# Designing a minibinder against integration host factor subunit alpha

Integration host factor subunit alpha is part of a bacterial DNA-bending protein. Its site here combines nonpolar side chains from helices and strands with several charged residues.

Target sequence: MALTKAEIADRLFTEIGLTKREAKELVEHFFNTIRSFLEKGRQVKLSGFGNFELHDKKERPGRNPKTGEEIPVSARRVVTFKGGQKLRARVEAYAGKESRNSGAGEQSQAE

Starting 94-residue minibinder: GKLDEAELLIDIAEEMAKNYDDKPMKEVKKALKEIREAKEEKDEKKAKKKIKKKARKLAKKLYKFAKKTKDEEKKLVYETLILILLAIIEILSQ

The two are predicted to dock like this:
Amino acid sequence: MALTKAEIADRLFTEIGLTKREAKELVEHFFNTIRSFLEKGRQVKLSGFGNFELHDKKERPGRNPKTGEEIPVSARRVVTFKGGQKLRARVEAYAGKESRNSGAGEQSQAE
Amino acid sequence: GKLDEAELLIDIAEEMAKNYDDKPMKEVKKALKEIREAKEEKDEKKAKKKIKKKARKLAKKLYKFAKKTKDEEKKLVYETLILILLAIIEILSQ
Repeated sequence: MALTKAEIADRLFTEIGLTKREAKELVEHFFNTIRSFLEKGRQVKLSGFGNFELHDKKERPGRNPKTGEEIPVSARRVVTFKGGQKLRARVEAYAGKESRNSGAGEQSQAE
Repeated sequence: GKLDEAELLIDIAEEMAKNYDDKPMKEVKKALKEIREAKEEKDEKKAKKKIKKKARKLAKKLYKFAKKTKDEEKKLVYETLILILLAIIEILSQ
């Protein structure tokens, strides 16, 4: 189960007591800051939690199977998250249950 | 159980806070210790309630720290800690 930015903000409002505006600003700032650091080539290392990384997906050959026309797959940048060893080990031991995939700041969103 | 799942998140928050020694982060470390100690409450229902109450209080304090700091890396750390505390509250509310 994955949470959206809006769902995270709603939970900050209901559970923590931030205003709706404060919660939205927090969530947007969190993700925008991570993206900004990565776009500038700065690593985002959150000790104990994990690392966010940018990966450049290079343009590569593709083909329209119907016509045979070559259609390149465009280059793009994606954000990935690599959880810290402790987090990954506990998630794997807990396998298949309610994982930390709630999106409550523990995973990145690719753009 | 749910308390064990919350302990994982408490461990992560403590590991993150351990990298900083300024006054706001010292307050965070103290509050995290209190949250961990609340886990030792004999009555599981009371332990969950106490942890959630302390987690909410710390998250609001972290929000104030995040608004005040000009250090973008530290602001991100405070925001991450808030989200971890939210996850703790969510787990214990299930």

Each effect reflects a model's assessment of a predicted interface, so structures and outcomes alike are computed, not measured. Every round mutates the reference, meaning the best binder so far, and is compared with it.

## Round 1

Asp11→Ala removes a carboxylate in binder helix 1 that only grazes target Lys86 and Arg90. The mutation is expected to hurt and is dropped. Alanine just brushes Arg90, and the binder probably loses a useful attraction to these basic residues.

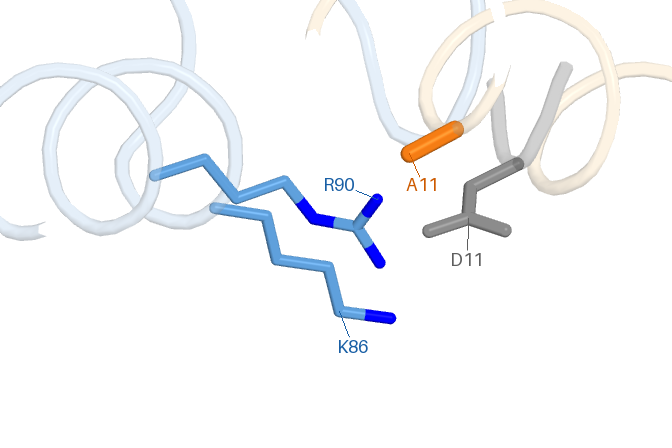
Asp11→Ala near target Lys86 and Arg90, with the old side chain gray, the new one orange and target residues blue. Here and below, any dashes link polar atoms that lie close in one sampled model; the discussion ignores those that don't recur across predictions.

## Round 2

Glu15→Met changes a helix 1 residue lying against target Gly48, while Leu86→Val shortens a helix 4 residue touching target Arg11, Leu12, Glu15 and Ile16. Together they are expected to hurt, so neither is kept.

Methionine meets target Lys86, valine retains only Arg11 and Ile16, and binder Leu83 loses target Leu12. Thinner packing may be responsible, although the two effects cannot be separated.

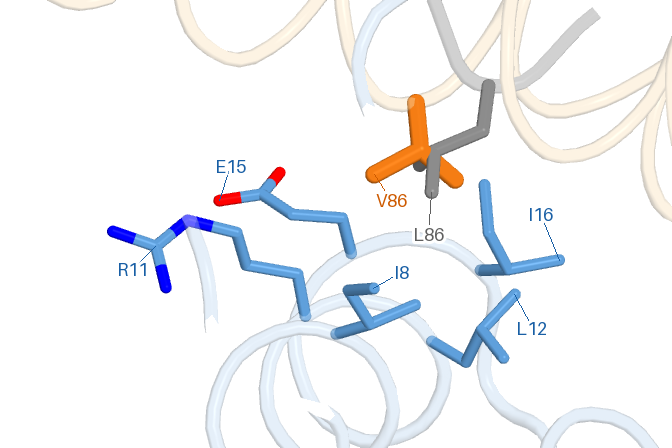
Leu86→Val with target Arg11, Leu12, Glu15 and Ile16.

## Round 3

Glu5→Lys reverses a helix 1 charge that skims target Tyr94. Glu79→Ile replaces a helix 4 residue that contacts target Leu26, His29 and Phe30 and hydrogen-bonds to the histidine. Little change is expected, and the reference stands.

Lysine still skims Tyr94, while isoleucine loses His29. Binder Ile82 and Leu83 also lose contacts, but gains elsewhere, including binder Thr80 and Ile84 against target Phe49, may compensate.

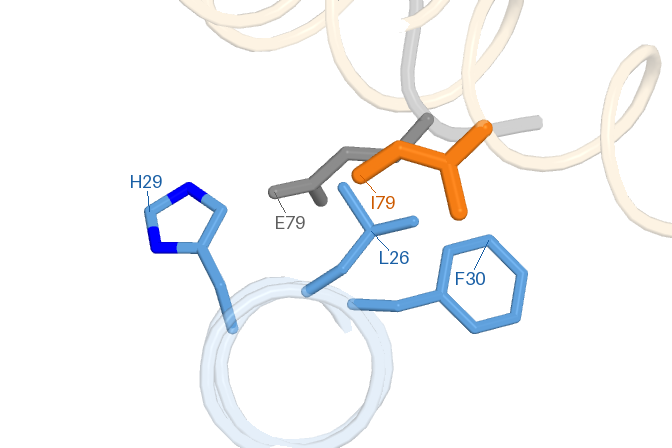
Glu79→Ile beside target Leu26, His29 and Phe30.

## Round 4

Asn19→Gly removes a helix 1 side chain hydrogen-bonded to target Ser47, and Glu73→Met replaces a helix 4 salt-bridge partner of target Arg42. The pair is expected to help and enters the reference.

Glycine makes no lasting contact, whereas methionine rests on target Phe37. Covering that aromatic ring may be worth more than polar bonds that compete with water, but neither mutation is tested alone.

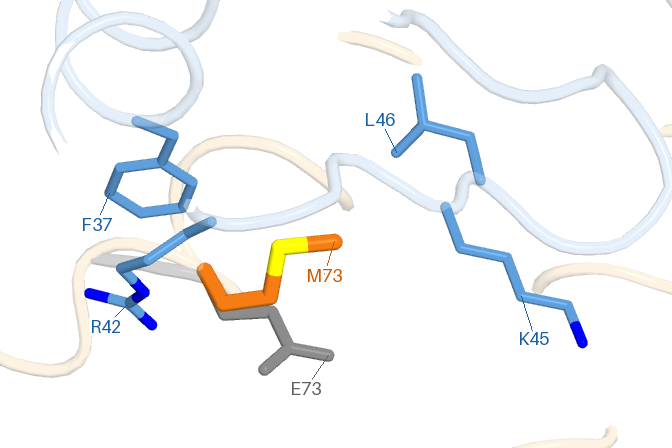
Glu73→Met with target Phe37, Arg42, Lys45 and Leu46.

## Round 5

Leu8→Phe enlarges a helix 1 residue resting against target Lys86 and Arg90. The expected effect is neutral, so leucine stays. The ring keeps both neighbors and adds target Leu87, an extra contact that apparently contributes little.

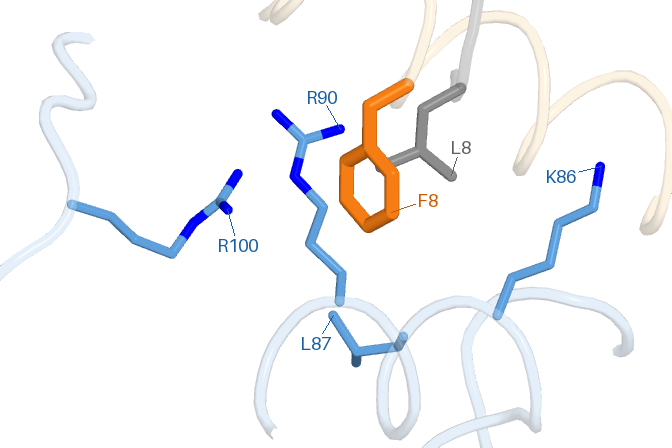
Leu8→Phe near target Lys86, Leu87 and Arg90.

## Round 6

Leu8→Phe returns alongside Glu15→Asp. The original leucine touches target Lys86 and Arg90, and the glutamate touches target Gly48. This combination is expected neither to help nor to hurt, and is set aside.

Phenylalanine again adds target Leu87, and aspartate forms a salt bridge with Lys86, perhaps merely making up for the lost Gly48 contact.

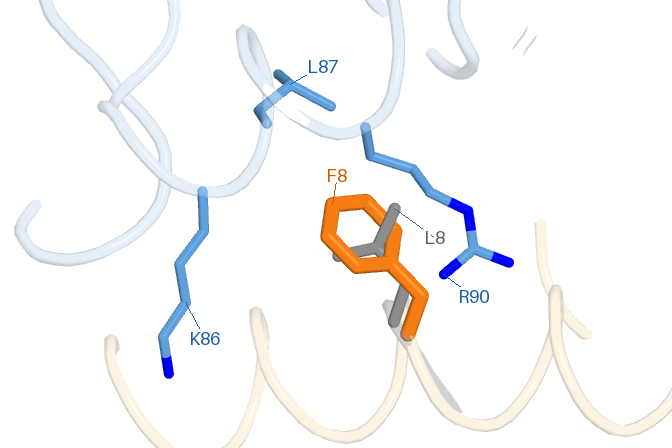
Leu8→Phe with target Lys86, Leu87 and Arg90.

## Round 7

Glu79→Phe puts a ring where glutamate lies against target Leu26 and Phe30 and hydrogen-bonds to target His29. It is expected to hurt, and glutamate remains.

Phenylalanine keeps Leu26 and Phe30 but loses His29, and binder Leu83 parts from target Leu12. Isoleucine has those same losses in the neutral pair of round 3, so the ring's bulk may also matter.

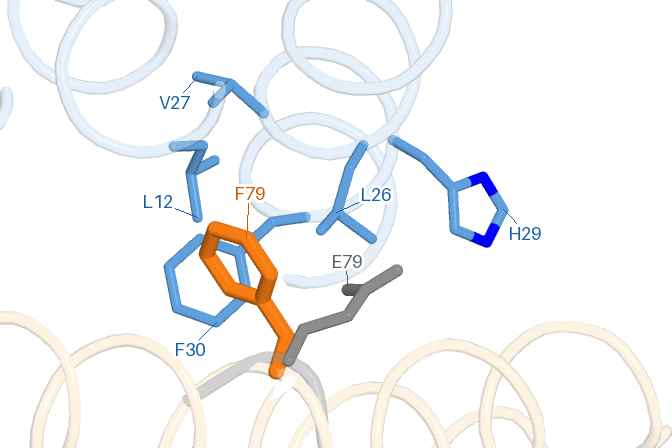
Glu79→Phe among target Leu12, Leu26, His29 and Phe30.

## Round 8

Ile89→Glu adds a charge in helix 4, where isoleucine leans on target Glu15. This is expected to hurt greatly and is rejected.

The new carboxylate sits close to that of target Glu15, which loses its salt bridge with binder Arg56. Repulsion and the broken pairing probably outweigh the contacts that helix 3 gains with target Ile16 and Gly17.

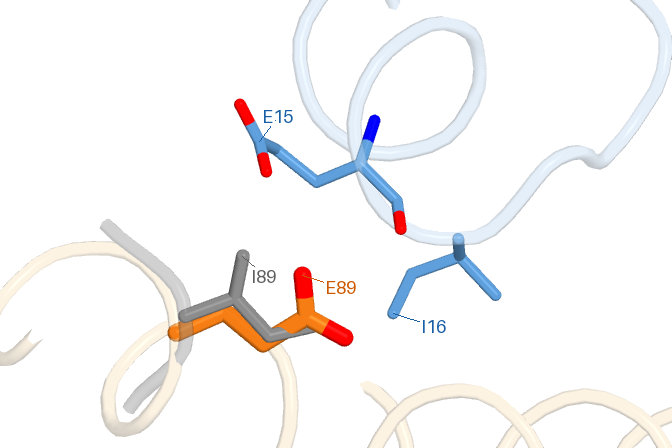
Ile89→Glu beside target Glu15 and Ile16.

## Round 9

Val77→Asn places an amide at a helix 4 position that scarcely reaches target Leu46. The mutation is expected to help and is carried forward.

Asparagine only brushes target Lys45 and Leu46, while binder Met16 loses target Phe49. These contacts do not explain the gain, though a polar group may suit the edge of the interface.

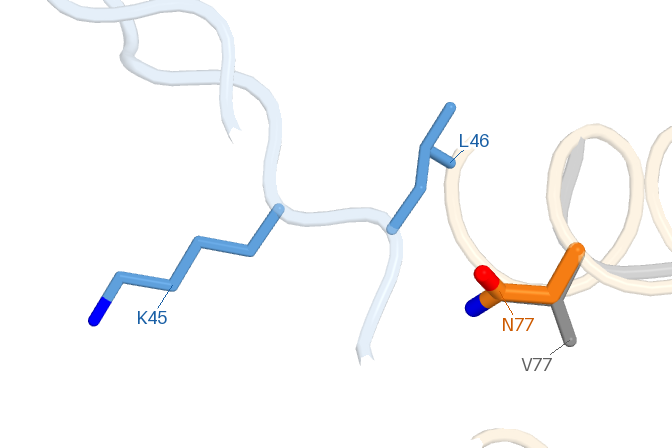
Val77→Asn near target Lys45 and Leu46.

## Round 10

Tyr63→Phe takes the hydroxyl from a helix 3 ring lying on target Leu18, Glu22 and Leu26. No real difference is expected, and tyrosine is retained. Phenylalanine touches the same residues, suggesting that the ring supplies the packing without needing the hydroxyl.

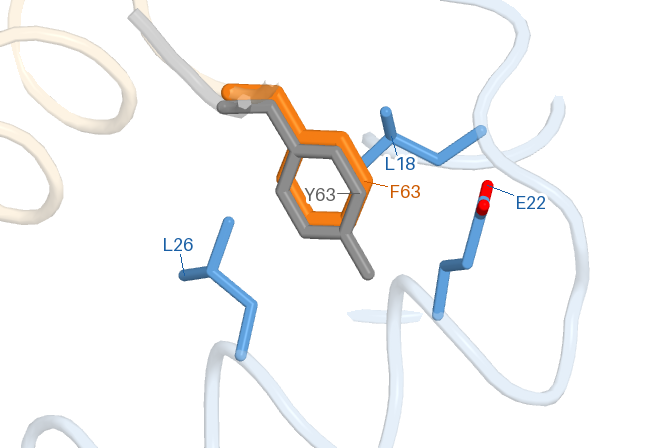
Tyr63→Phe with target Leu18, Glu22 and Leu26.

## Round 11

Leu8→Ile reshapes the side chain against target Lys86 and Arg90, and Glu79→Gly deletes the one against target Leu26, His29 and Phe30. Expected to hurt, the pair is discarded.

Isoleucine keeps only Arg90, and glycine loses His29 and hardly reaches the others. Binder Glu5 gains a salt bridge to Arg90, while binder Asp11 loses one that it now makes to Lys86 in the reference. Lost packing and glycine's tendency to loosen helices are plausible causes, but neither mutation is isolated.

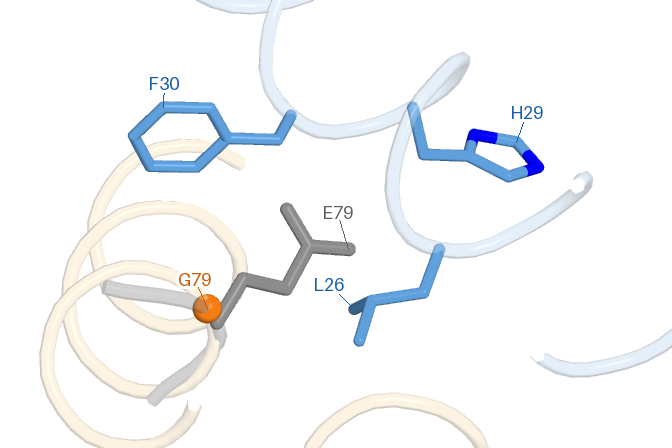
Glu79→Gly near target Leu26, His29 and Phe30.

## Round 12

Met16→Ser shrinks a helix 1 residue in contact with target Leu46. The design is expected to fare about as before, so methionine stays. Serine only skims target Ser47 and Gly48, which suggests that methionine's packing is dispensable in this reference.

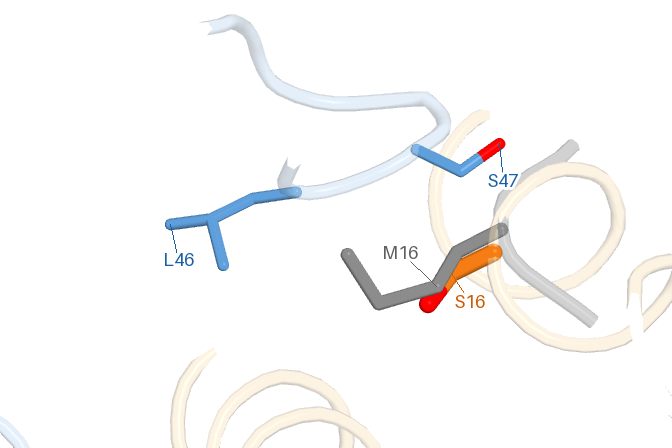
Met16→Ser beside target Leu46 and Ser47.

## Round 13

Glu90→Asp shortens a helix 4 residue that lies along target Arg11, forms a salt bridge with it and sits near the like-charged target Glu15. Little effect is expected, and the reference is unchanged. Aspartate gives up the packing but preserves both charge interactions, so length seems unimportant here.

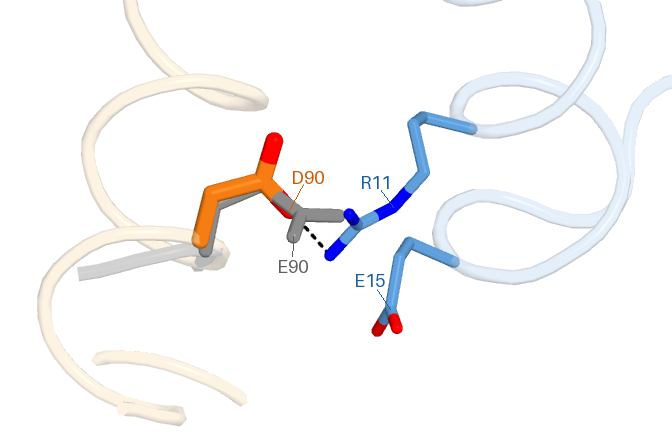
Glu90→Asp with target Arg11 and Glu15.

## Round 14

Leu83→Val trims a helix 4 side chain nestled against target Leu12, Leu26 and Phe30. The trimming is expected to hurt and is not adopted.

Valine has no consistent target contact, and the bridge from binder Asp11 to target Lys86 also disappears. Although still hydrophobic, valine is probably too short to reach this nonpolar patch.

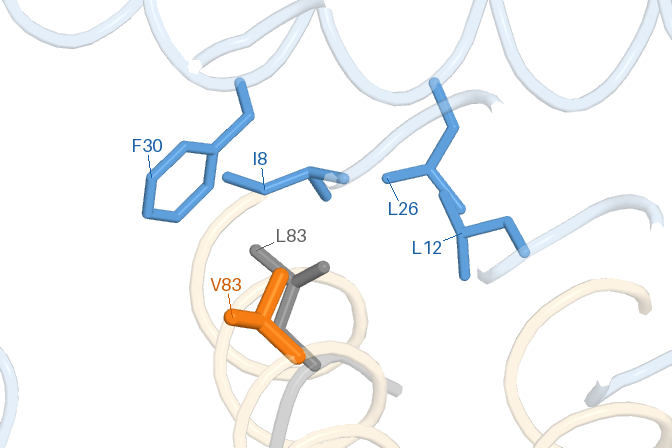
Leu83→Val with target Ile8, Leu12, Leu26 and Phe30.

## Round 15

Ile12→Glu and Glu15→His alter helix 1, where both original residues touch target Gly48 and isoleucine also meets target Phe49. The combination is expected to hurt, so the reference holds.

Binder Glu12 keeps only Gly48, while histidine hydrogen-bonds to target Ser47. Binder Ile84 picks up Phe49, but contacts with target Leu46 and Lys86 are lost elsewhere. Placing a charge by an aromatic surface may be costly, though histidine could share the responsibility.

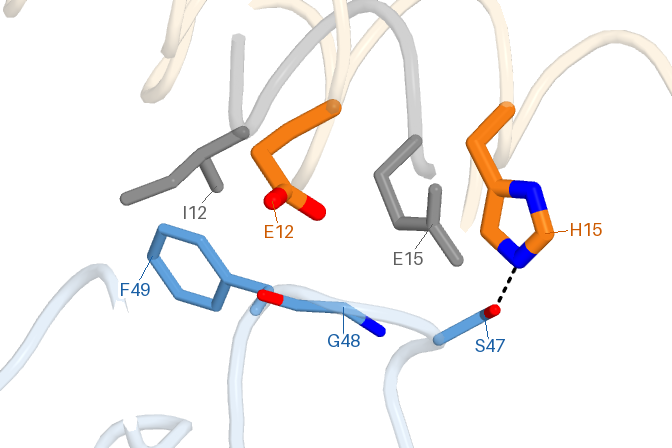
Ile12→Glu and Glu15→His near target Ser47, Gly48 and Phe49.

## Round 16

Thr80→Leu enlarges a helix 4 residue in faint contact with target Phe30 and Leu46. It is expected to make little difference and is not kept.

Leucine settles against both and against target Phe49. Losses elsewhere may cancel this gain, as binder Asp11 and Ile12 give up their interactions with target Lys86 and Gly48, respectively.

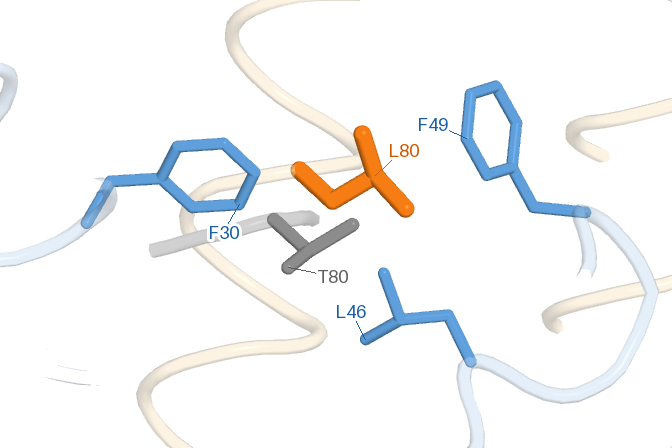
Thr80→Leu among target Phe30, Leu46 and Phe49.

## Round 17

Asn77→Asp gives a negative charge to the residue brushing target Lys45 and Leu46. This is expected to help, and the design becomes the reference.

Aspartate touches the same neighbors just as lightly, so contacts alone offer no explanation. Longer-range attraction to Lys45 is possible, although it would not account for the earlier gain with neutral asparagine.

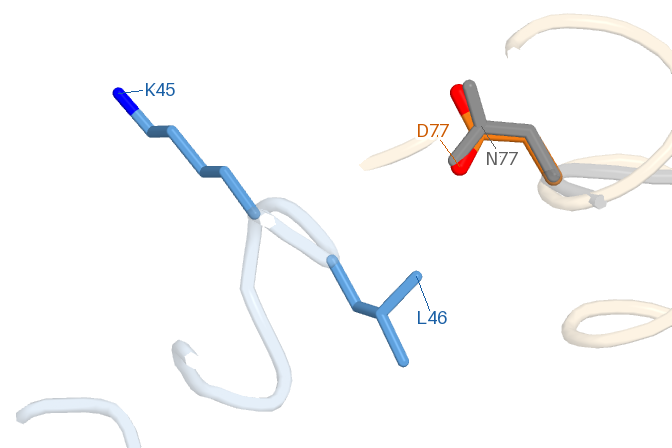
Asn77→Asp near target Lys45 and Leu46.

## Round 18

Glu90→Leu removes the carboxylate paired with target Arg11 and close to target Glu15. The expected result is essentially unchanged, and glutamate stays. Leucine lies against both target residues, so new packing and relief from repulsion may balance the lost salt bridge.

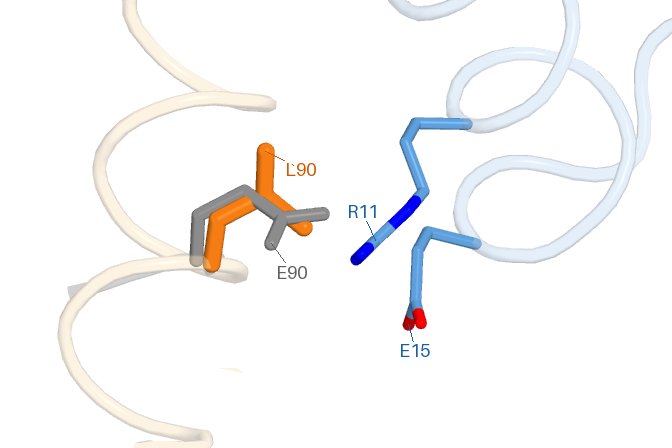
Glu90→Leu beside target Arg11 and Glu15.

## The final design

The best design is that of round 17, carrying Asn19→Gly, Glu73→Met and Val77→Asp. Together these are expected to help greatly relative to the start, and the interface is predicted with confidence.

Final sequence: GKLDEAELLIDIAEEMAKGYDDKPMKEVKKALKEIREAKEEKDEKKAKKKIKKKARKLAKKLYKFAKKTKDEMKKLDYETLILILLAIIEILSQ

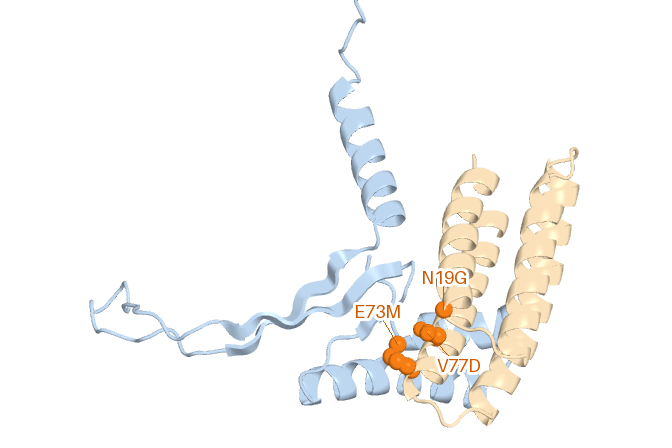
The final complex, with the target pale blue, the binder pale orange and side chains that differ from the start as orange spheres.

## What this target wants from a binder

The predictions favor a helix 4 face with hydrophobic side chains long enough to reach the target. Binder Leu83 covers target Leu12 and Phe30, and binder Leu86 covers target Leu12 and Ile16. Binder Leu76, never varied, lies against target Phe30, Thr33, Ile34 and Leu46. Binder Glu79 adds packing and a hydrogen bond to target His29. From the other helices, binder Ile12 meets target Phe49, and either tyrosine or phenylalanine at binder position 63 covers target Leu18 and Leu26.

Around this core, the predictions favor binder Asp11 near target Lys86, and nonpolar binder Ile89 beside target Glu15, which pairs with binder Arg56. Binder position 77 does better with asparagine than valine, and better still with aspartate. Binder Gly19 and Met73 are favored as a pair, while position 90 tolerates an acid or leucine. Extra bulk at binder positions 8 and 80 brings no expected gain.

Above all, the predictions argue against a negative charge at binder position 89. They also disfavor alanine at 11, phenylalanine at 79 and valine at 83. Glutamate at 12, glycine at 79 and valine at 86 deserve caution, although each is seen only alongside another mutation.